# Fitting a minibinder to strand edges and greasy side chains

How do you hold on to a surface that mixes hydrophobic side chains with exposed backbone? The side chains need nonpolar cover, while the backbone needs hydrogen-bond partners to replace any water we displace. That is our problem on this FAD-binding PCMH-type domain-containing protein.

Here is the target: MIKAWQKAQKRREPLLVIGEGSNVLFLEDFAGTVMVNSLKGIEVREEDDAWHLHVSSGENWHDLVSQTLEQGIPGLENLALIPGLVGSAPIQNIGAYGFELKQVCEYVDLLDLNTGEIDRMSSERCEFGYRESVFKHEFKVGYVIVGVGLRLNKQWSPLLNYGDLTKLDPQTVTPQQVFDAVCVMRR

And here is our 67-residue starting minibinder: SFENLPSVELSEERLYKLLRILLRNESDEEVDRIHNALVREAKKGGTIKVPVDEDNQTMFYVEKKKQ

This is the structural model for those sequences.
């Protein structure tokens, strides 16, 4: 995370950690020192009818899609190759090829930067709509998403209503085949 | 730039709480070092800010006071 911020967004040198070997220390005559959120972790809880994921906000979205498929957990394949971190996904209710995050989102963990308290907001409280959520409005300033809860149904149904996905046979298609097709269409 | 983003101003105590949450994957020693470095820099005449951008990325920085 810190390296991505250094390369893409920052005009400032980062805050520095002494004695760690792999870290870089910078001090200059300028407005301040910068640190970046780097929360990692994908926790899976299996129930009879679904997998429940708790994903830390610093995870890469496409990596999440890839890793869940590798673990035999389908449901995210239409959202492959969407850029950014998991923590950004709820903000615009990311969507592709007829599938939107709200269809699988159970909750969003929201950190209030003024109080240091975390609110586990149910999916209903997020007010997801087409490229919309409360995170673009009421909860935009002074808050940061730290985790996302997903429920992925074990009864998998492919969503094949868009583009080249319509060419796949709903009776025989696999989650991997949908993922591969989405990756071809997005590249 | 980060200076143009809306941000929250932090006390030392609130800073430590946030660092423990946002850097929980880092060792306690690393978190303590980052906390102490930010506090040390702020005591030179600045305030600690925590902006969040439109992609949910955040950082901590010391905004120096103007004359």
């Amino acid at each position: 995370m810190i390296k991505a911020w250094q390369k893409a967004q920052k005009r400032r040198e980062p805050l520095l950690v002494i004695g760690e070997g792999s870290n870089v220390l910078f001090l200059e005559d300028f407005a301040g020192t910068v640190m970046v959120n780097s929360l990692k972790g994908i926790e899976v809880r299996e129930e009879d009818d679904a997998w429940h994921l708790h994903v830390s906000s610093g995870e890469n979205w496409h990596d999440l899609v890839s890793q869940t498929l590798e673990q035999g957990i389908p449901g995210l394949e239409n959202l492959a190759l969407i850029p950014g971190l998991v923590g950004s996904a709820p903000i615009q209710n990311i969507g592709a090829y007829g599938f939107e995050l709200k269809q699988v989102c159970e909750y969003v963990d929201l950190l209030d930067l003024n109080t240091g308290e975390i609110d586990r907001m149910s999916s209903e409280r997020c007010e997801f709509g087409y490229r919309e959520s409360v995170f673009k409005h009421e909860f935009k300033v002074g808050y940061v998403i730290v985790g996302v809860g997903l429920r992925l149904n074990k009864q998998w149904s492919p969503l094949l209503n868009y583009g080249d996905l319509t060419k796949l046979d709903p009776q025989t298609v696999t989650p991997q085949q949908v993922f591969d097709a989405v990756c071809v269409m997005r590249r | 730039s980060f200076e143009n983003l809306p941000s929250v101003e932090l006390s030392e105590e609130r800073l430590y709480k946030l660092l423990r949450i946002l850097l929980r994957n880092e060792s306690d020693e690393e978190v303590d070092r980052i906390h102490n470095a930010l506090v040390r820099e702020a005591k030179k005449g600045g305030t600690i800010k925590v902006p969040v951008d439109e992609d949910n990325q955040t950082m901590f920085y010391v905004e120096k006071k103007k004359q």

Every structure and every change in binding we discuss is a computed prediction, and none is measured. Each round mutates the baseline, the best design so far. Mutations are always in the binder, and the residues they touch are the target's.

## The strands and their neighbours

We begin with Val52Ile + Glu54Arg. Val52, on the binder's first strand, rests on target Val144, and Glu54, in the following loop, grazes Ile91. The result is a large predicted loss. No reliable bound structure emerges, so we cannot tell whether added bulk or reversed charge is responsible.

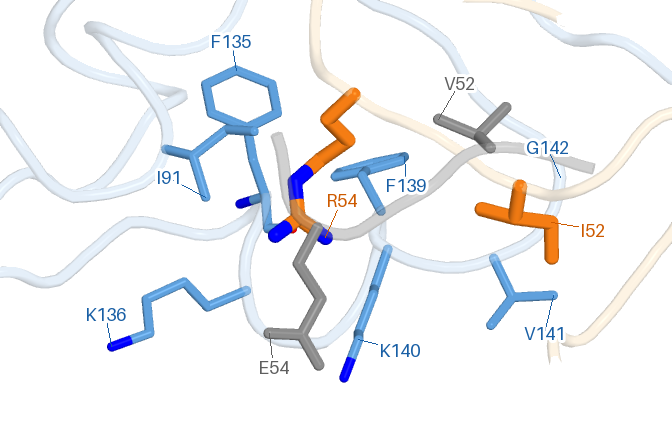
Val52Ile + Glu54Arg overlaid on the baseline pose near target Ile91, Lys140 and Val141, with old side chains gray, new ones orange and target residues blue. The close-ups each come from a single predicted structure, whose polar contacts are dashed; a bond that most other predictions lack is treated as absent in the text.

Round two is Leu38Phe + Asn56Thr + Phe60Lys. Leu38, in the second helix, has no lasting target contact. On the second strand, Asn56 lies against Gly87 and Ile145 and hydrogen-bonds to the Ile145 backbone, while Phe60 pairs backbone to backbone with Val34. This is predicted to be severely damaging, and the binder's placement becomes uncertain. Threonine may be too short to replace the asparagine.

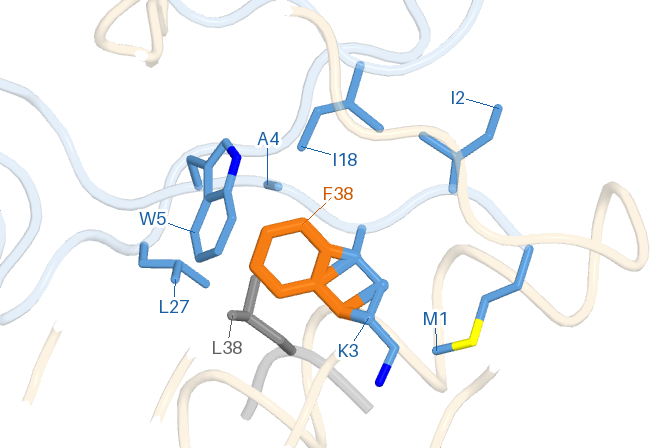
Leu38Phe, with target Trp5, Ile18 and Leu27.

Next comes Leu22Gln + Asn25Thr + Phe60Arg. Leu22, in the first helix, covers target Leu111, loop residue Asn25 bonds to the Lys40 backbone, and Phe60 pairs with Val34. Again we get a large predicted loss, without a trustworthy complex. Trading hydrophobic side chains for polar ones plausibly costs packing.

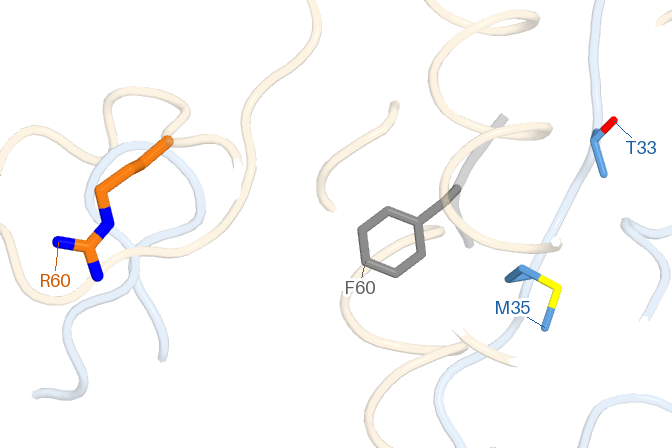
Phe60Arg overlaid on the baseline pose, with target Thr33 and Met35.

## The first helix and flanking loops

Round four tries Lys17Leu + Asn25Phe. In the first helix, Lys17 bonds to the target's Thr115 backbone, leans on Gly116 and forms a salt bridge with Glu117. Asn25 bonds to Lys40. The pair is predicted to be highly damaging. The bound arrangement is unresolved, but neither new side chain can make such polar interactions.

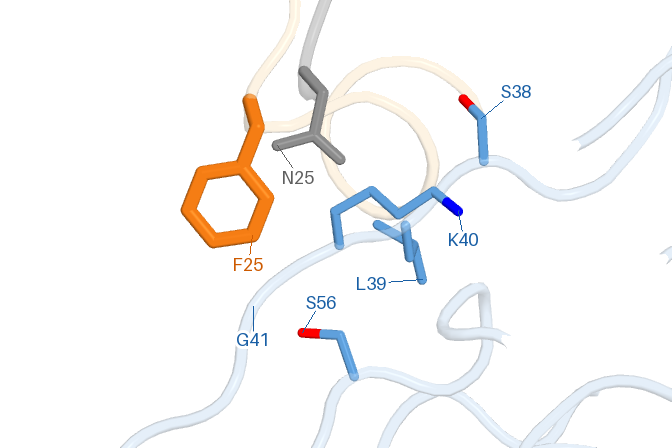
Asn25Phe, with target Ser38, Leu39 and Lys40.

Now take Phe2Leu + Arg14Leu + Asn56Phe. Near the binder's N-terminus, Phe2 touches target Gln9. Arg14, in the first helix, lies along Asn114 and Thr115 and bonds to the Asn114 backbone, as Asn56 does to that of Ile145. We see a predicted loss. Leu14 keeps the packing, Leu2 and Phe56 make only glancing contacts, and binder Val52 shifts from Val144 to Gly142. Both hydrogen bonds disappear, a likely cost.

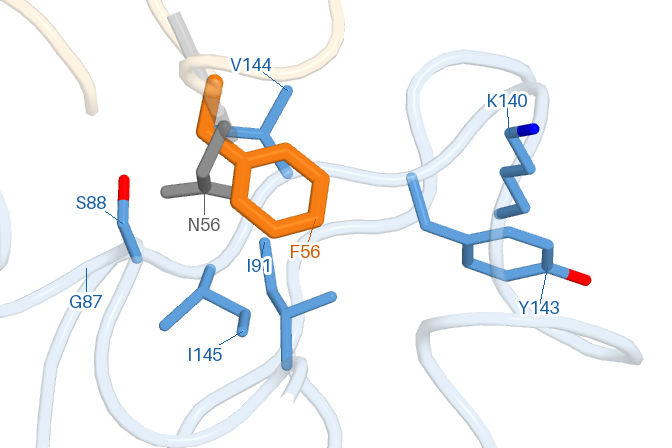
Asn56Phe, with target Gly87, Val144 and Ile145.

Round six brings Phe2Glu + Val8Met + Lys64Leu. Phe2 meets Gln9, loop residue Val8 sits against Leu113 and Asn114, and Lys64 brushes Ala31 from the second strand. The predicted loss is large. With no dependable model of the complex, the cause stays open.

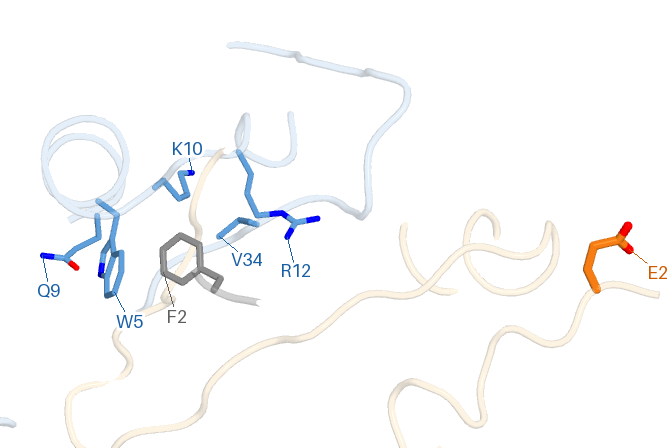
Phe2Glu overlaid on the baseline pose, with target Trp5, Gln9 and Arg12.

## Along the paired strand

Round seven is Glu30Ile + Thr58Val + Met59Gly. Glu30, in the second helix, makes no regular target contact. On the second strand, Thr58 skims Met35, Val36 and Val144, and Met59 rests on Met35. This gives a predicted gain and becomes the baseline. Val58 now pairs with the Val36 backbone, Gly59 scarcely touches the target, and Ile30 stays clear. Elsewhere, binder Val8 reaches Gly142 and Asn25 bonds to Ser38, while Val62 loses its backbone bond to Gly32. Perhaps removing the methionine lets the strand settle closer around valine, a good strand former.

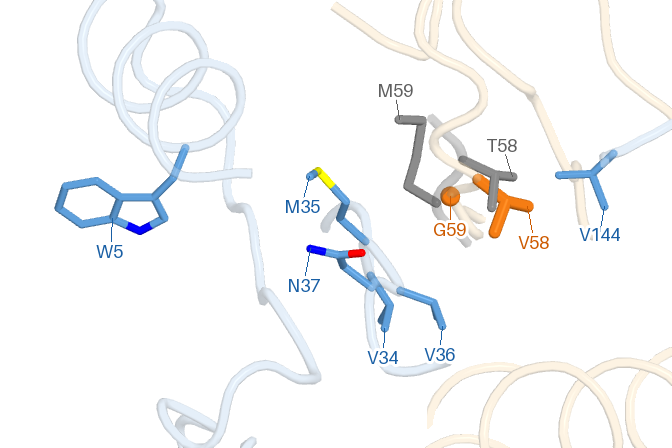
Thr58Val + Met59Gly, with target Val34, Met35 and Val36.

On that baseline we try Glu3Asp + Leu23Gln + Phe60Arg. Glu3, in the N-terminal loop, sits near the like-charged target Glu13. Leu23, ending the first helix, covers Ile18 and Val36, and Phe60 now leans on Val36 besides pairing with Val34. The combination is predicted to be very damaging and yields no convincing placement. Polar groups probably suit this greasy patch poorly.

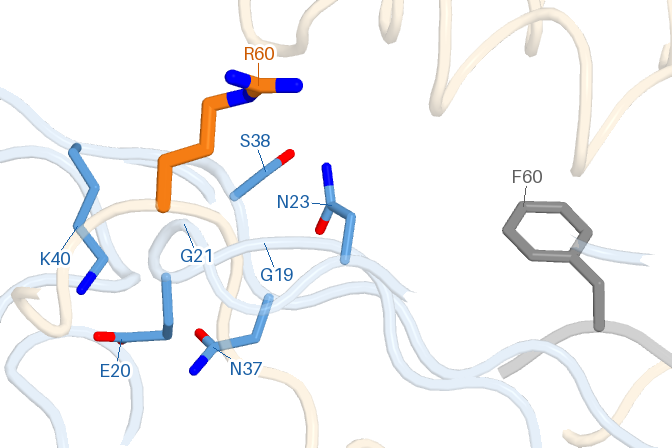
Phe60Arg overlaid on the baseline pose, with target Asn37, Ser38 and Lys40.

Round nine combines Glu3Leu + Ile30Glu + Tyr61Phe. Glu3 is near Glu13, Ile30 is off the interface, and Tyr61, on the second strand, lies on Thr33. These are predicted to be tolerated, with essentially no change, and the baseline stands. Phe61 keeps that contact, Leu3 grazes Thr33, and Glu30 finds no partner. Restoring Glu30 without an overall penalty suggests round seven's gain came from the strand.

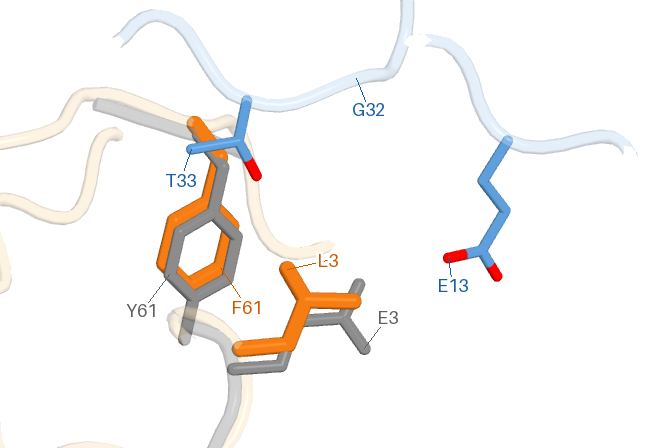
Tyr61Phe + Glu3Leu, with target Glu13, Gly32 and Thr33.

What about Arg40Phe + Phe60Tyr + Tyr61Lys? Arg40, in the second helix, brushes target Glu28, Phe60 engages Val34 and Val36, and Tyr61 covers Thr33. A large predicted loss follows. Yet Tyr60 and Lys61 keep those contacts, Phe40 grazes Asp29, and binder Val58 gains Val144. The likelier trouble is distant: binder Lys17 lets go of Thr115, Gly116 and Glu117, for reasons the contacts don't reveal.

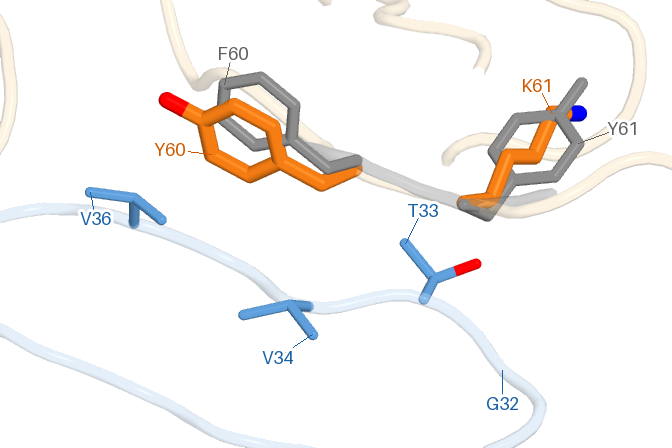
Phe60Tyr + Tyr61Lys, with target Thr33, Val34 and Val36.

## Where helix and strands meet the target

Round eleven is Leu18Ile + Gln57Glu. Leu18, in the first helix, covers target Leu111 and Leu113. Gln57, on the second strand, lies on Met35 and bonds to the Met1 backbone. The pair is predicted to be advantageous, and we carry both forward. Ile18 keeps both leucines, and Glu57 keeps Met35 but drops the hydrogen bond. Binder Val58 picks up Val144 as Val8 leaves Gly142. A better hydrophobic fit is possible, though the contacts offer little explanation.

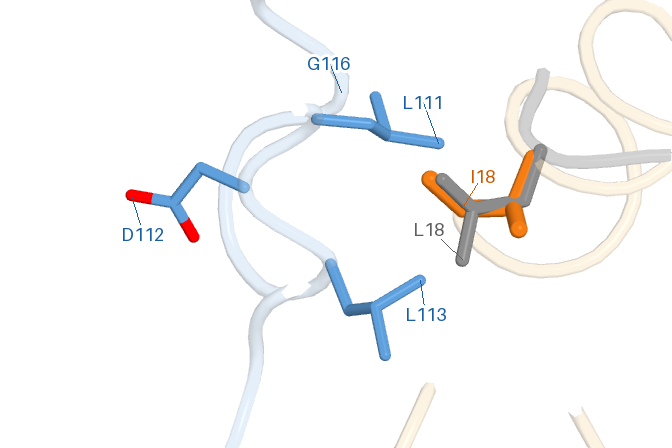
Leu18Ile, with target Leu111, Leu113 and Gly116.

Then we have Leu23Met + Pro51Ala + Tyr61Phe. Leu23 touches Ile18 and Val36 of the target, Pro51 on the first strand has no persistent partner, and Tyr61 lies on Thr33. The outcome is a predicted gain, so all three join the baseline. Contacts actually thin: Met23 keeps only Val36, Phe61 just skims Gly32 and Thr33, and binder Asn25 loses Ser38. Ala51 stays off the target, but it restores a backbone NH that might steady the binder's own sheet.

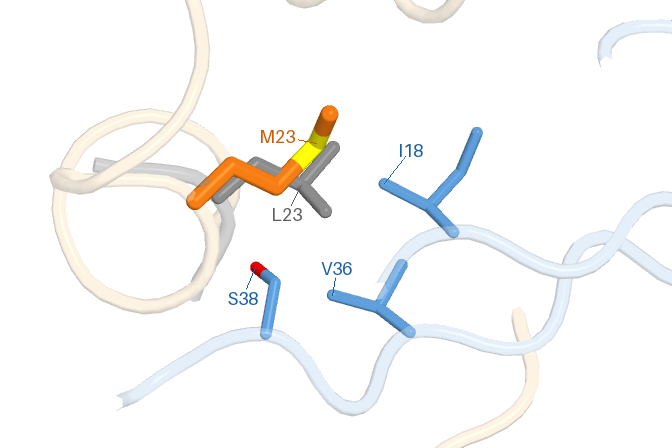
Leu23Met, with target Ile18, Val36 and Ser38.

Round thirteen tests Leu10Arg + Lys17Gln + Asp55Asn. Loop residues Leu10 and Asp55 lightly touch Leu113 and Ser88 respectively, while Lys17 holds Thr115, Gly116 and Glu117. This is predicted to be damaging. Arg10 bonds to the backbone of Leu113 and Asn114, but binder Val8 leaves them for Gly142, and Arg14 loses its bond to Asn114. Asn55 changes little. Neutral Gln17 gives up both salt bridge and hydrogen bond, so the new bonds apparently fail to repay the old.

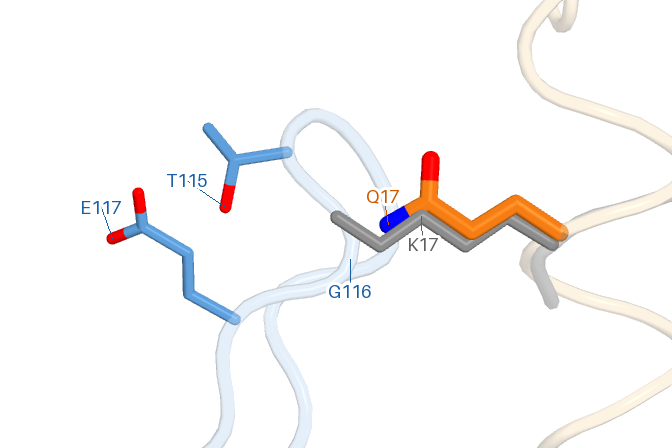
Lys17Gln, with target Thr115, Gly116 and Glu117.

We turn to Leu22His + Phe61Lys. Leu22 covers Leu111 and bonds through its own backbone to Ser38, and Phe61 skims Gly32 and Thr33. Here there is a predicted loss. Lys61 touches much the same surface, but His22 trades Leu111 for Val36 and Val144, keeping the Ser38 bond. Binder Ile21 gains Ile118, Glu3 nears Glu13, and Lys17 loses its Thr115 bond. A polar ring may sit badly here and nudge the helix.

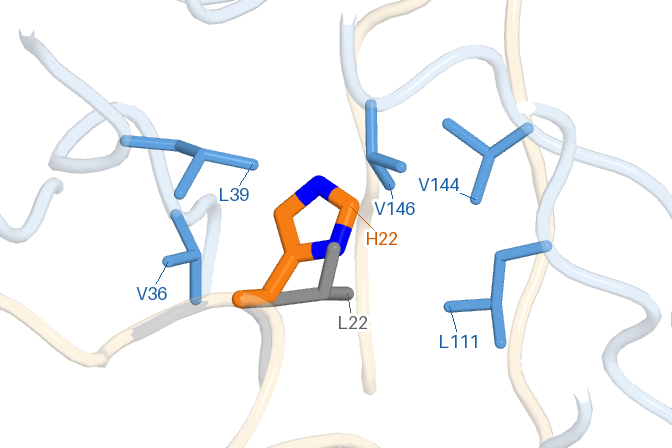
Leu22His, with target Val36, Leu111 and Val144.

Round fifteen is Leu22Trp + Val52Trp + Val58Phe. Leu22 meets Leu111 and Ser38, both valines rest on Val144, and Val58 pairs with Val36. The set is predicted to be strongly damaging. Trp52 spreads over Leu113, Val141, Gly142 and Val144 and bonds to the Lys140 backbone, but Trp22 swings to Asn37 and Leu39, and Phe58 pairs with Asn37 instead. Binder Phe2, Pro6 and Ile21 lose Met35, Val141 and Leu111 respectively, with Ile21 moving to Ile118. The rings seem to push the binder out of position.

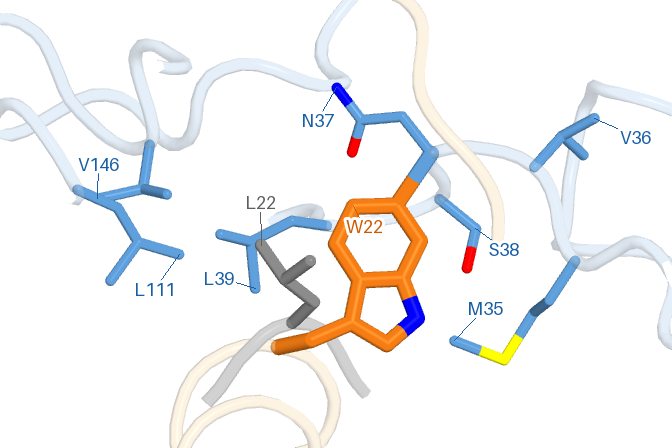
Leu22Trp, with target Asn37, Leu39 and Leu111.

## What the site asks for

The best design comes from round twelve: SFENLPSVELSEERLYKILRILMRNESDEIVDRIHNALVREAKKGGTIKVAVDEDNEVGFFVEKKKQ

It carries Leu18Ile + Leu23Met + Glu30Ile + Pro51Ala + Gln57Glu + Thr58Val + Met59Gly + Tyr61Phe, a large predicted gain over the start, with a confidently modelled interface.

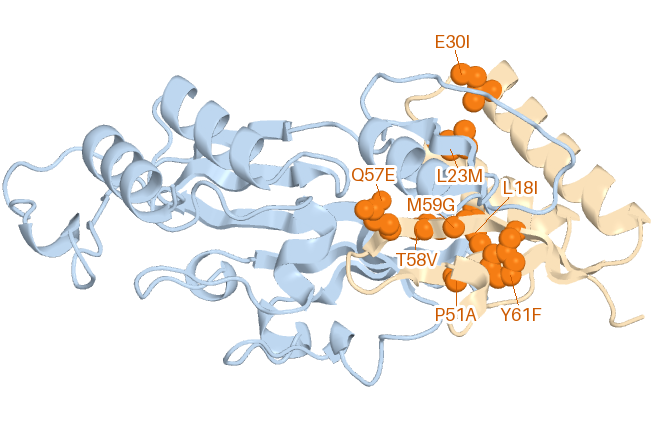
The final complex, target pale blue and binder pale orange, with side chains that differ from the start as orange spheres.

Because mutations came in groups, single-position preferences are inferences. The predictions favor a binder strand that pairs with target Val34 and Val36 through Phe60 and Val58, with glycine between them. They favor modest aliphatic side chains at binder positions 18, 21, 22, 23, 50 and 52, covering target Leu111, Leu113, Val36 and Val144.

Around that core, they favor keeping the polar anchors: binder Lys17 for Glu117 and the Thr115 backbone, and Arg14, Asn25 and Asn56 for the backbones of Asn114, Lys40 and Ile145.

They disfavor making those anchors hydrophobic, placing polar residues at binder positions 22 and 23 or positive charge at 60 and 61, and crowding 22, 52 and 58 with large rings. On this surface, the predictions favor a close fit over added bulk.